# Designing an antibody Fv against a Coriobacteriales helix-turn-helix protein

The target was a DNA-binding helix-turn-helix protein from Coriobacteriales.

Target sequence: MKQARKEVIMTVTQTLEQARVQAGYTQQFMADELGISRPTYVKIEKDPSVATIAQAKRICTLLSKNYENIFFAPQR

Starting Fv, numbered sequentially along each chain: VH: QVQLQQPGAELVQPGTSVRLSCKASGYTFTDSYMHWVKQRPGQGLEWIGEIFPKWGLINYNEKFKTKATLTVDKSSSTAYMQLSSLTSEDSAVYYCTRKEAEENELDYWGQGTLVTVSA VL: DIQMTQSPASLSASVGETVTITCRASGNIYRFLAWYQQKQGKSPQLLVYNVNNLADGVPSRFSGSESGTQYSLKINSLQPEDFGSYYCQHSLLGLWTFGSGTKLELK

Modelled complex:
């Protein structure tokens, strides 16, 4: 119970970079799957609000993550 | 001159736990994954899991999820793997090996620790 | 999950011969394939990554290639130091799978 709560809290607060690293994926792999350049993906990783809705959905599918946990989490 | 230093051998009793160490040098420890690989005598390589030291983020092979626990000590650039509830099936050489964050290959390997589980 | 089928399991050859070892993937692995050499009593060492790139210090007599879902390691003009075990490995979606290995022995 206590361990499960801790894991849920960490998942809710993960950045896009942390979620990608947790999945074991490179930035180039993410870029290729999105059909964009690696520099463009890096911009999204640093500021997820610049992603299109289509990109955000694809990213969440690739990372098996909830859209809100990655793209609507507090920026601070 | 990346190096991964592992103790050569551990002799352990069945039913106990052991913690294997892997001390890294020659690169920025927190910027690369550390992987662990099992090799039983005369057999092939089996992936156990990976840890990213910067955030302690871990992926396990499902087969090992209840057997192995990966941790790091960032201040000493050392990765650890604890093996629990040891049986004879755990007798093997265990390697640590590095993957750079933006690469997909295991480029440097430790020399391995031979774990022998016997009465 | 993607399976890697490595063949042959063992291979006997003489110094100077050319040999080929193969791995077949059960699906698309997007060229995330590496080859490792393990000499008797030693740790594995990276030989080839991303299908056909030689790791630093690996002699040019080693080469990697692909055809569909089949990946090959070729060793031209075998040297005495080339005998040992060889493993393919893929790393897609954070899952790491090694082939079963090929033991290359002196005839």
């Amino acid at each position: 119970m206590k361990q499960a709560r801790k894991e849920v809290i960490m998942t809710v607060t993960q950045t896009l970079e942390q979620a990608r690293v947790q999945a074991g994926y490179t930035q180039q792999f993410m870029a290729d799957e999105l059909g964009i350049s690696r520099p463009t993906y890096v911009k999204i990783e640093k500021d997820p609000s610049v992603a299109t809705i289509a990109q955000a959905k694809r990213i969440c599918t690739l990372l098996s993550k909830n859209y809100e946990n990655i793209f609507f989490a507090p920026q601070r | 001159q990346v190096q991964l230093q592992q103790p050569g051998a551990e002799l352990v009793q069945p039913g106990t736990s052991v913690r294997l160490s892997c001390k890294a040098s020659g690169y920025t420890f927190t910027d690369s994954y550390m992987h662990w690989v099992k090799q039983r005598p005369g057999q092939g390589l089996e992936w156990i899991g990976e840890i990213f030291p910067k955030w302690g983020l871990i992926n396990y092979n499902e087969k090992f999820k209840t057997k192995a626990t990966l941790t790091v000590d960032k201040s000493s650039s050392t990765a650890y793997m604890q093996l629990s509830s040891l049986t004879s099936e755990d007798s093997a050489v265990y390697y640590c090996t590095r993957k750079e964050a933006e690469e997909n290959e295991l480029d440097y390997w430790g020399q391995g620790t031979l774990v022998t589980v016997s009465a | 999950d993607i399976q890697m089928t490595q063949s042959p399991a063992s291979l006997s050859a003489s110094v100077g011969e050319t040999v080929t070892i193969t791995c077949r993937a059960s699906g698309n692995i997007y060229r995330f394939l590496a080859w490792y050499q393990q000499k008797q009593g030693k740790s594995p060492q990276l030989l080839v990554y991303n299908v056909n790139n030689l790791a630093d210090g690996v002699p040019s007599r080693f080469s990697g290639s692909e055809s569909g879902t089949q990946y090959s390691l070729k060793i031209n003009s075998l040297q005495p130091e080339d005998f040992g075990s060889y493993y393919c490995q893929h790393s897609l979606l954070g899952l790491w799978t090694f082939g079963s290995g090929t033991k290359l022995e002196l005839k």

All structures and effects on binding described here came from computation, and none from experiment.

## The heavy-chain loops

The first candidate swapped VH Leu57 to Asn in CDR-H2, where the leucine lay against the target's Gln18, Val21 and Gln22. It underperformed the starting design by a wide margin in silico, and no reliable pose emerged. Asparagine is close to leucine in size but polar, so it probably made a poor cover for the valine and the nonpolar stems of the glutamines.

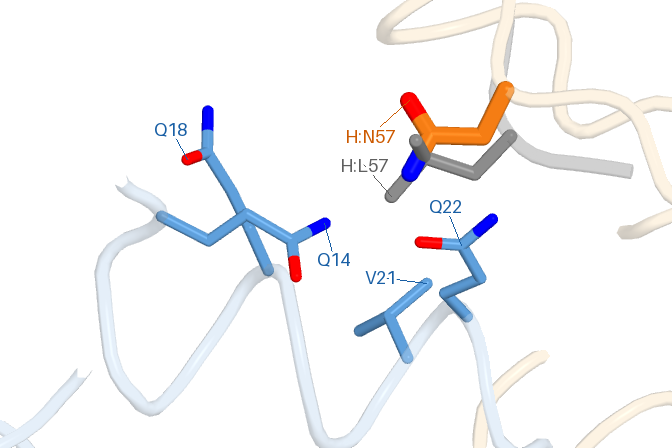
VH Leu57 to Asn, with the old side chain in gray, the new one in orange and target Gln14, Gln18, Val21 and Gln22 in blue. Throughout, dashed lines are the polar contacts of just the one model drawn; the discussion ignores those that don't recur across predictions.

In CDR-H3, VH Glu103, which only grazed target Thr26, went to Thr. This candidate underperformed, and its placement on the target was uncertain. So light a contact did not explain the loss, though a β-branched residue may have altered the loop's shape.

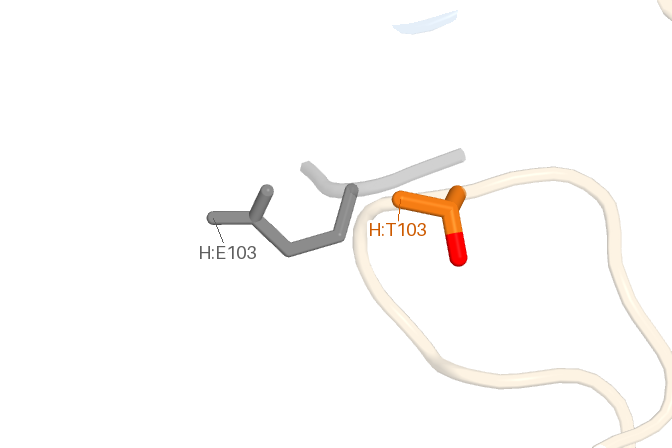
VH Glu103 to Thr, with no target residue near enough to be drawn.

The next candidate combined VH Tyr33 to Trp, VH Trp55 to Phe, VH Asn59 to Gly and VL Gly94 to Ile. On the target, the tyrosine had touched Val21 and hydrogen-bonded to its backbone, the tryptophan had covered Glu17, Gln18 and Val21, the asparagine had hydrogen-bonded to Gln22, and the glycine had skimmed Ala23 to Tyr25. The set underperformed badly and gave no trustworthy complex. This comparison could not separate the four swaps.

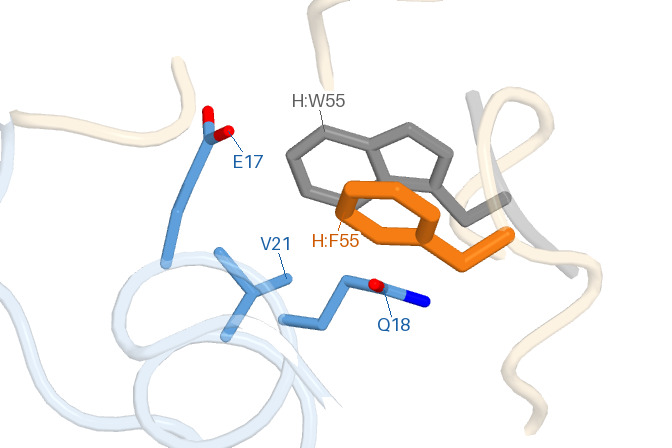
VH Trp55 to Phe beside target Glu17, Gln18 and Val21.

Swapping VH Tyr33 to Phe in CDR-H1 removed the hydroxyl that bonded to the target's Val21 backbone. In silico it matched the baseline, which stayed in place. The ring still met Val21 in a shifted pose. VH Leu57 and VH Ile58 lost contacts, while VH Asn104 gained a hydrogen bond to the target's Gly24 backbone and the light chain reached target Tyr25 and Leu63. Those gains may have offset the losses.

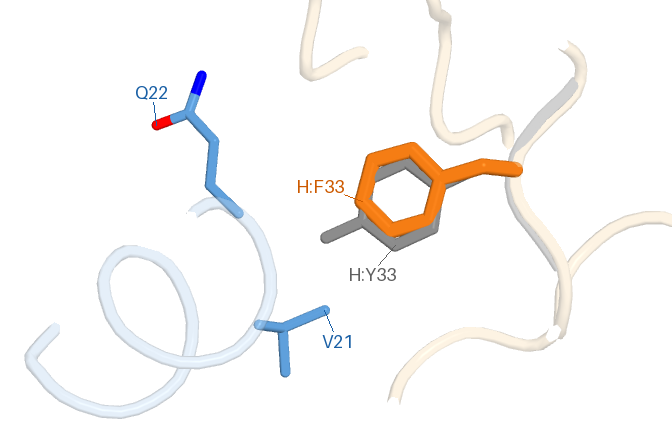
VH Tyr33 to Phe near target Val21 and Gln22, with the old binder overlaid on the new pose.

Another candidate changed VH Asn59, hydrogen-bonded to both the backbone and side chain of target Gln22, to Lys. It ran level with the baseline and was not kept. The lysine only brushed target Gln22 and Ala23, suggesting that the asparagine's bonds added little net benefit, as often happens where water can take their place.

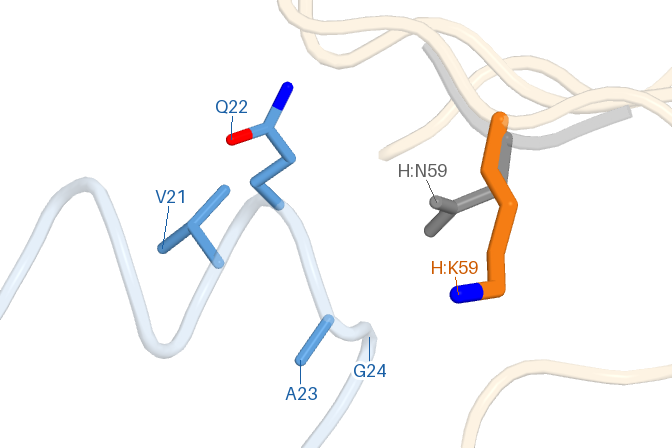
VH Asn59 to Lys beside target Val21, Gln22, Ala23 and Gly24.

VH Leu57, over target Gln18, Val21 and Gln22, was then swapped to Phe. This candidate outperformed the starting design in silico and became the baseline. The ring kept the same partners, and VL Tyr30 gained a hydrogen bond to target Glu33, although VH Ile58 and VH Asn59 each gave up a bond to Gln22. Together with the asparagine result, this suggested that the site favored a hydrophobic side chain.

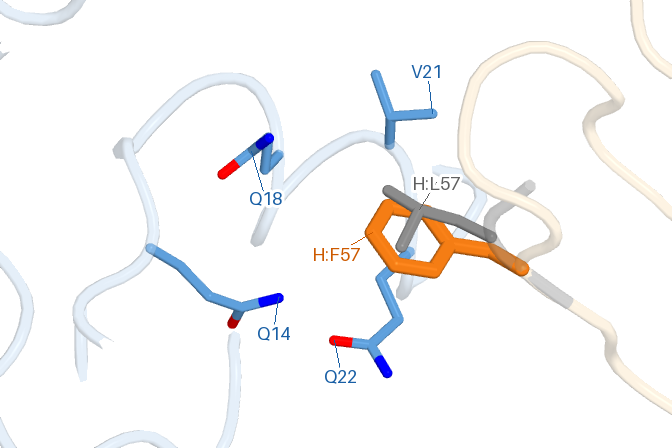
VH Leu57 to Phe against target Gln14, Gln18, Val21 and Gln22.

Next came VH Trp55 to Phe by itself, shrinking the ring that spanned target Glu17, Gln18 and Val21. It underperformed severely, leaving no dependable pose. Tryptophan's broad indole probably covered this stretch of helix in a way a single ring could not. The same swap might therefore have been enough to sink the earlier combination.

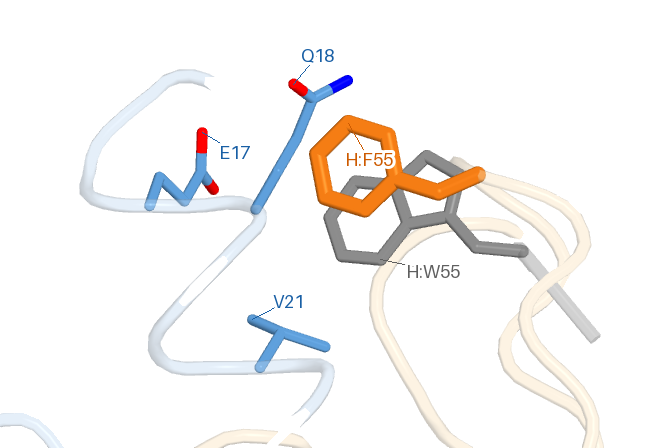
VH Trp55 to Phe alongside target Glu17, Gln18 and Val21.

## CDR-H3 and the surrounding contacts

One candidate brought together VH Asn59 to Arg, VH Glu102 to Tyr, VL Phe32 to Trp and VL Gly94 to Phe. The glutamate had formed a salt bridge with target Arg20, rested on Thr26 and Gln27, and hydrogen-bonded to the Gln27 backbone. The asparagine had bonded to the target's Gln22 backbone, the phenylalanine had met its Phe29, and the glycine had lain near its Ala23 and Tyr25. The result was a heavy underperformance, with no credible binding mode. Every swap added bulk and one removed a salt bridge, so crowding and lost charge pairing were both plausible causes.

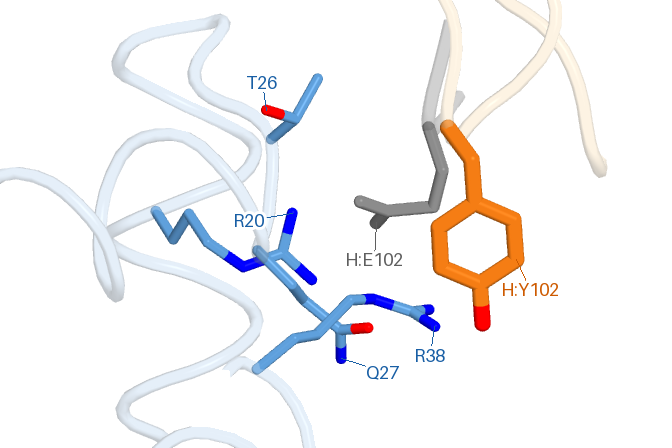
VH Glu102 to Tyr, overlaid on the earlier pose with target Arg20, Thr26, Gln27 and Arg38.

VH Glu102 to Pro changed only the residue paired with target Arg20 and the Gln27 backbone. It greatly underperformed the baseline in silico, and the Fv could not be placed with confidence. Proline has no carboxylate to offer an arginine, and it also restricts the backbone, so either chemistry or loop shape could have been responsible.

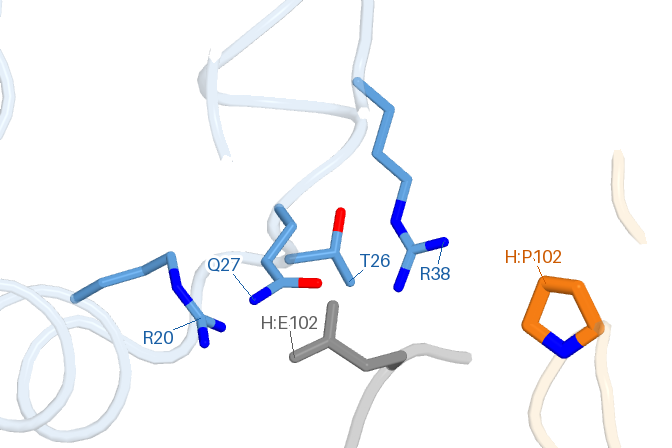
VH Glu102 to Pro, overlaid on the earlier pose with target Arg20, Thr26, Gln27 and Arg38.

The following candidate carried VH Tyr33 to Val, VH Trp55 to Thr, VH Phe57 to Asn and VL Leu93 to Val. The three aromatics had surrounded target Val21, while the leucine had touched target Tyr25 and Phe29. This version underperformed sharply and yielded no convincing complex. Stripping so much hydrophobic surface was a likely cause, though no single swap could be blamed.

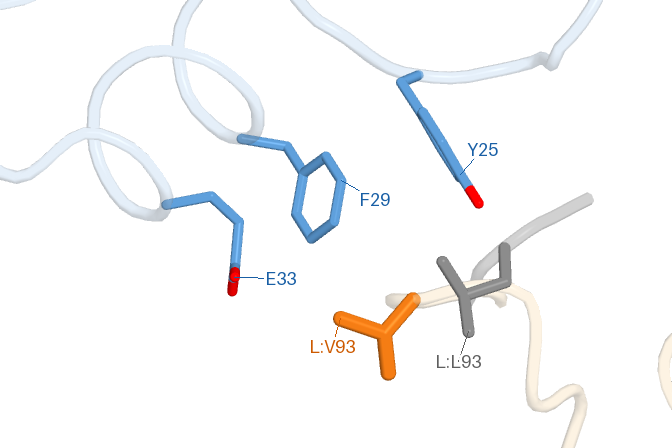
VL Leu93 to Val near target Tyr25, Phe29 and Glu33.

## CDR-L1 and its heavy-chain partners

VL Tyr30, which leaned on target Glu33 and hydrogen-bonded to it, was swapped to Arg. The candidate outperformed the baseline in silico and replaced it, keeping VH Phe57. Arginine formed a salt bridge with Glu33, and its long, positively charged side chain may have suited that acidic spot better than tyrosine.

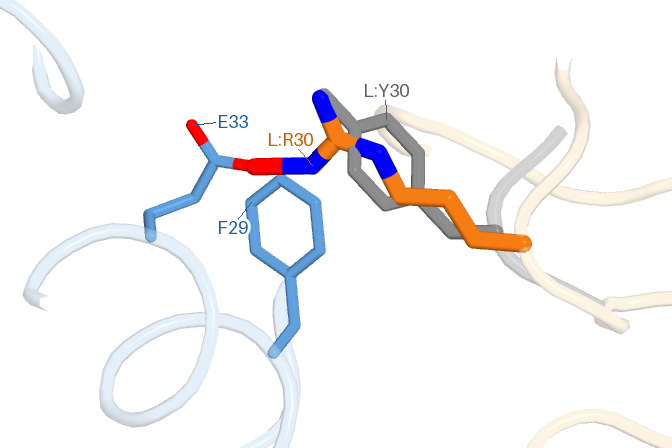
VL Tyr30 to Arg beside target Phe29 and Glu33.

VH Trp55 to Tyr arrived with VH Glu105 to Pro, VL Phe32 to Leu and VL Trp96 to Leu. VH Trp55 had covered target Glu17, Gln18 and Val21, and VL Phe32 had touched target Phe29; the other two had no persistent contact. Underperformance was large, and the pose was unresolved. Losing the indole at VH 55 fitted the earlier results, but the other swaps could also have disturbed the loops.

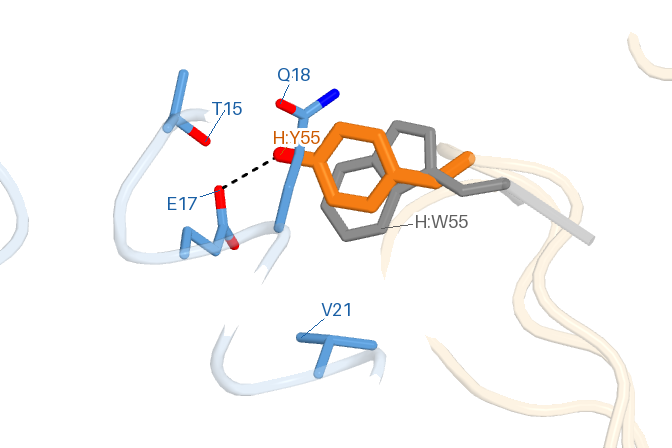
VH Trp55 to Tyr near target Thr15, Glu17, Gln18 and Val21.

Another set comprised VH Tyr33 to Arg, VH Glu50 to Thr, VH Phe52 to Leu and VL Phe32 to Met. Both VH aromatics had pressed on target Val21, the glutamate had grazed target Gly24, and VL Phe32 had met target Phe29. It underperformed by a long way. In a shifted pose, the arginine barely reached Val21, the threonine made no steady contact, and VH Phe57 slipped off Val21. The leucine held on to Val21 and the methionine touched target Tyr25 and Phe29, but a looser enclosure of the valine may have outweighed that.

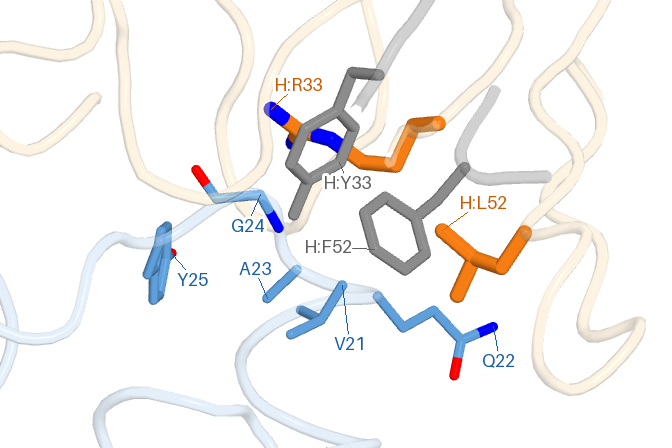
VH Tyr33 to Arg and VH Phe52 to Leu around target Val21 through Tyr25.

A further candidate joined VH Tyr33 to Leu, VH Phe57 to Leu, VL Arg30 to Leu and VL Leu93 to Ile. These replaced two rings on target Val21, the salt bridge to target Glu33 and a contact with target Tyr25 and Phe29. It strongly underperformed in silico, without a reliable structure. Leucine at VH 57 had worked in the starting design, which made the lost VH 33 ring a likelier suspect, though an unproven one.

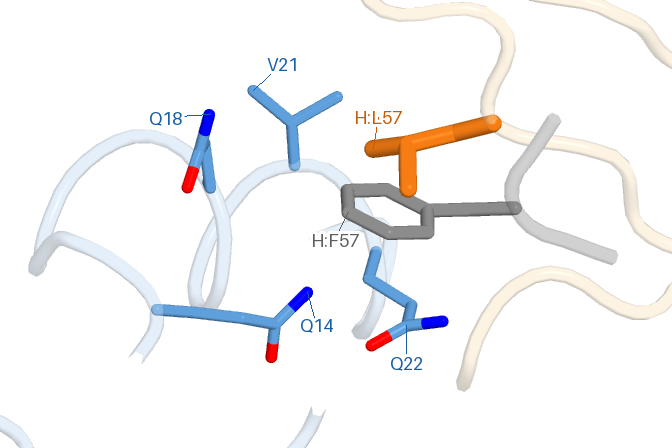
VH Phe57 to Leu against target Gln14, Gln18, Val21 and Gln22.

Then came VH Tyr33 to Ile, VH Asn59 to Leu, VH Glu102 to Gln and VL Arg30 to Glu. The old residues had engaged target Val21, Gln22, Arg20 and Glu33, respectively. The combination underperformed drastically, and its docking was uncertain. Both salt bridges were ruled out, and the new glutamate could have repelled Glu33, but their effects could not be separated from the other changes.

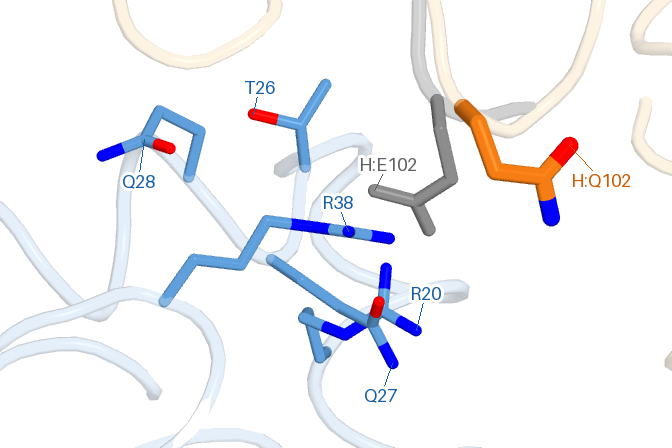
VH Glu102 to Gln, overlaid on the earlier pose with target Arg20, Thr26, Gln27, Gln28 and Arg38.

VH Thr28 to Asp was tried with VH Glu50 to Ser, VH Phe57 to Leu and VL Phe32 to Leu. The threonine had no steady contact and the glutamate barely met target Gly24, while VH Phe57 lay on target Gln18, Val21 and Gln22, and VL Phe32 on target Phe29. This candidate outperformed the baseline in silico, and all four swaps were carried forward.

Neither the aspartate nor the serine held a contact, VH Leu57 kept the ring's partners, and VL Leu32 touched both Tyr25 and Phe29 of the target. VL Leu93 left Phe29 but hydrogen-bonded through its backbone to Tyr25, VL Arg30 reached target Leu62, and VH Ile58 regained its bond to Gln22. The light chain may have settled into a closer fit, though the credit belonged to the whole set.

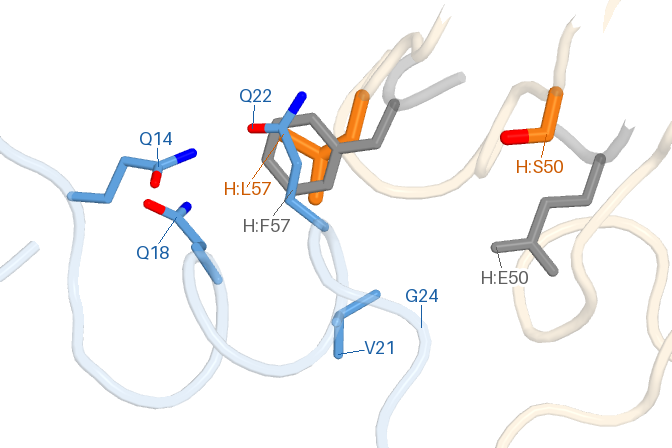
VH Phe57 to Leu and VH Glu50 to Ser, with target Gln14, Gln18, Val21, Gln22 and Gly24.

VL Arg30 to Leu replaced a side chain that now touched target Phe29 and Leu62, paired with Glu33 and sat near the like-charged Arg58. It performed on a par with the baseline, so arginine stayed. Leucine kept only the Phe29 contact. Relief from repulsion by Arg58 may have balanced the lost salt bridge, which appeared dispensable in this setting.

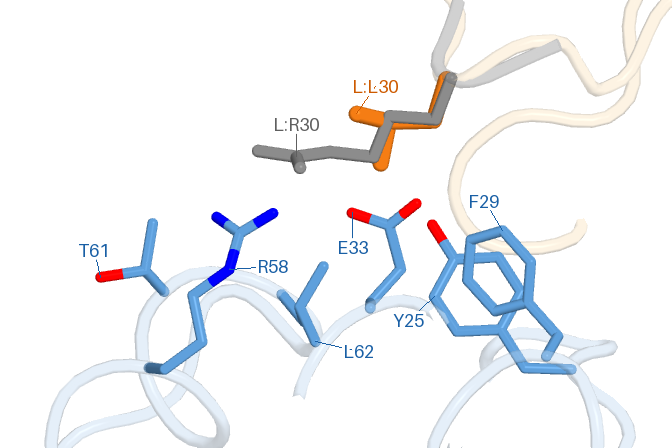
VL Arg30 to Leu among target Tyr25, Phe29, Glu33, Arg58, Thr61 and Leu62.

## What this target wants from a binder

The best design differed from the start by VH Thr28 to Asp, VH Glu50 to Ser, VL Tyr30 to Arg and VL Phe32 to Leu. It far outperformed the starting Fv in silico, with a confidently predicted interface.

Final sequence: VH: QVQLQQPGAELVQPGTSVRLSCKASGYDFTDSYMHWVKQRPGQGLEWIGSIFPKWGLINYNEKFKTKATLTVDKSSSTAYMQLSSLTSEDSAVYYCTRKEAEENELDYWGQGTLVTVSA VL: DIQMTQSPASLSASVGETVTITCRASGNIRRLLAWYQQKQGKSPQLLVYNVNNLADGVPSRFSGSESGTQYSLKINSLQPEDFGSYYCQHSLLGLWTFGSGTKLELK

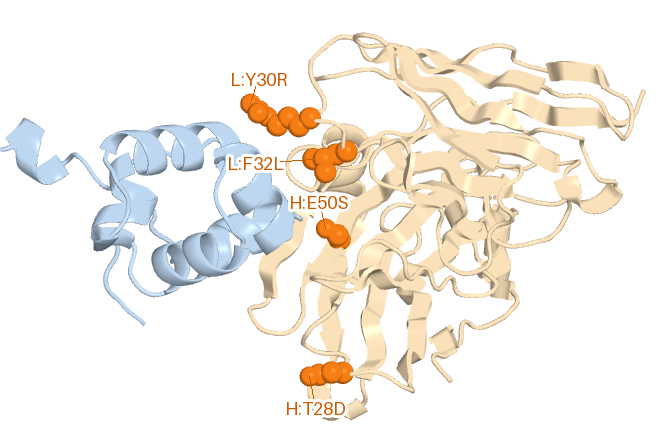
The final complex, with the target in pale blue, the binder in pale orange and side chains changed from the start as orange spheres.

The predictions favored a hydrophobic enclosure around target Val21: Tyr or Phe at VH 33, Trp at VH 55, and Leu or Phe at VH 57. VH Phe52 completed it, though it was never varied alone. They also favored keeping VH Glu102 against target Arg20 and the Gln27 backbone, along with its neighbor VH Glu103.

On the light chain, the preferred model placed leucines at VL 32 and VL 93 against target Tyr25, with VL Gly94 bonded backbone to backbone with target Ala23. Arg at VL 30 suited target Glu33, although Leu did about as well in the final setting.

The models argued against a smaller ring at VH 55, Asn at VH 57, Pro at VH 102 and Thr at VH 103. Individual hydrogen bonds from VH 33 and VH 59 were easier to give up than the nonpolar cover over Val21.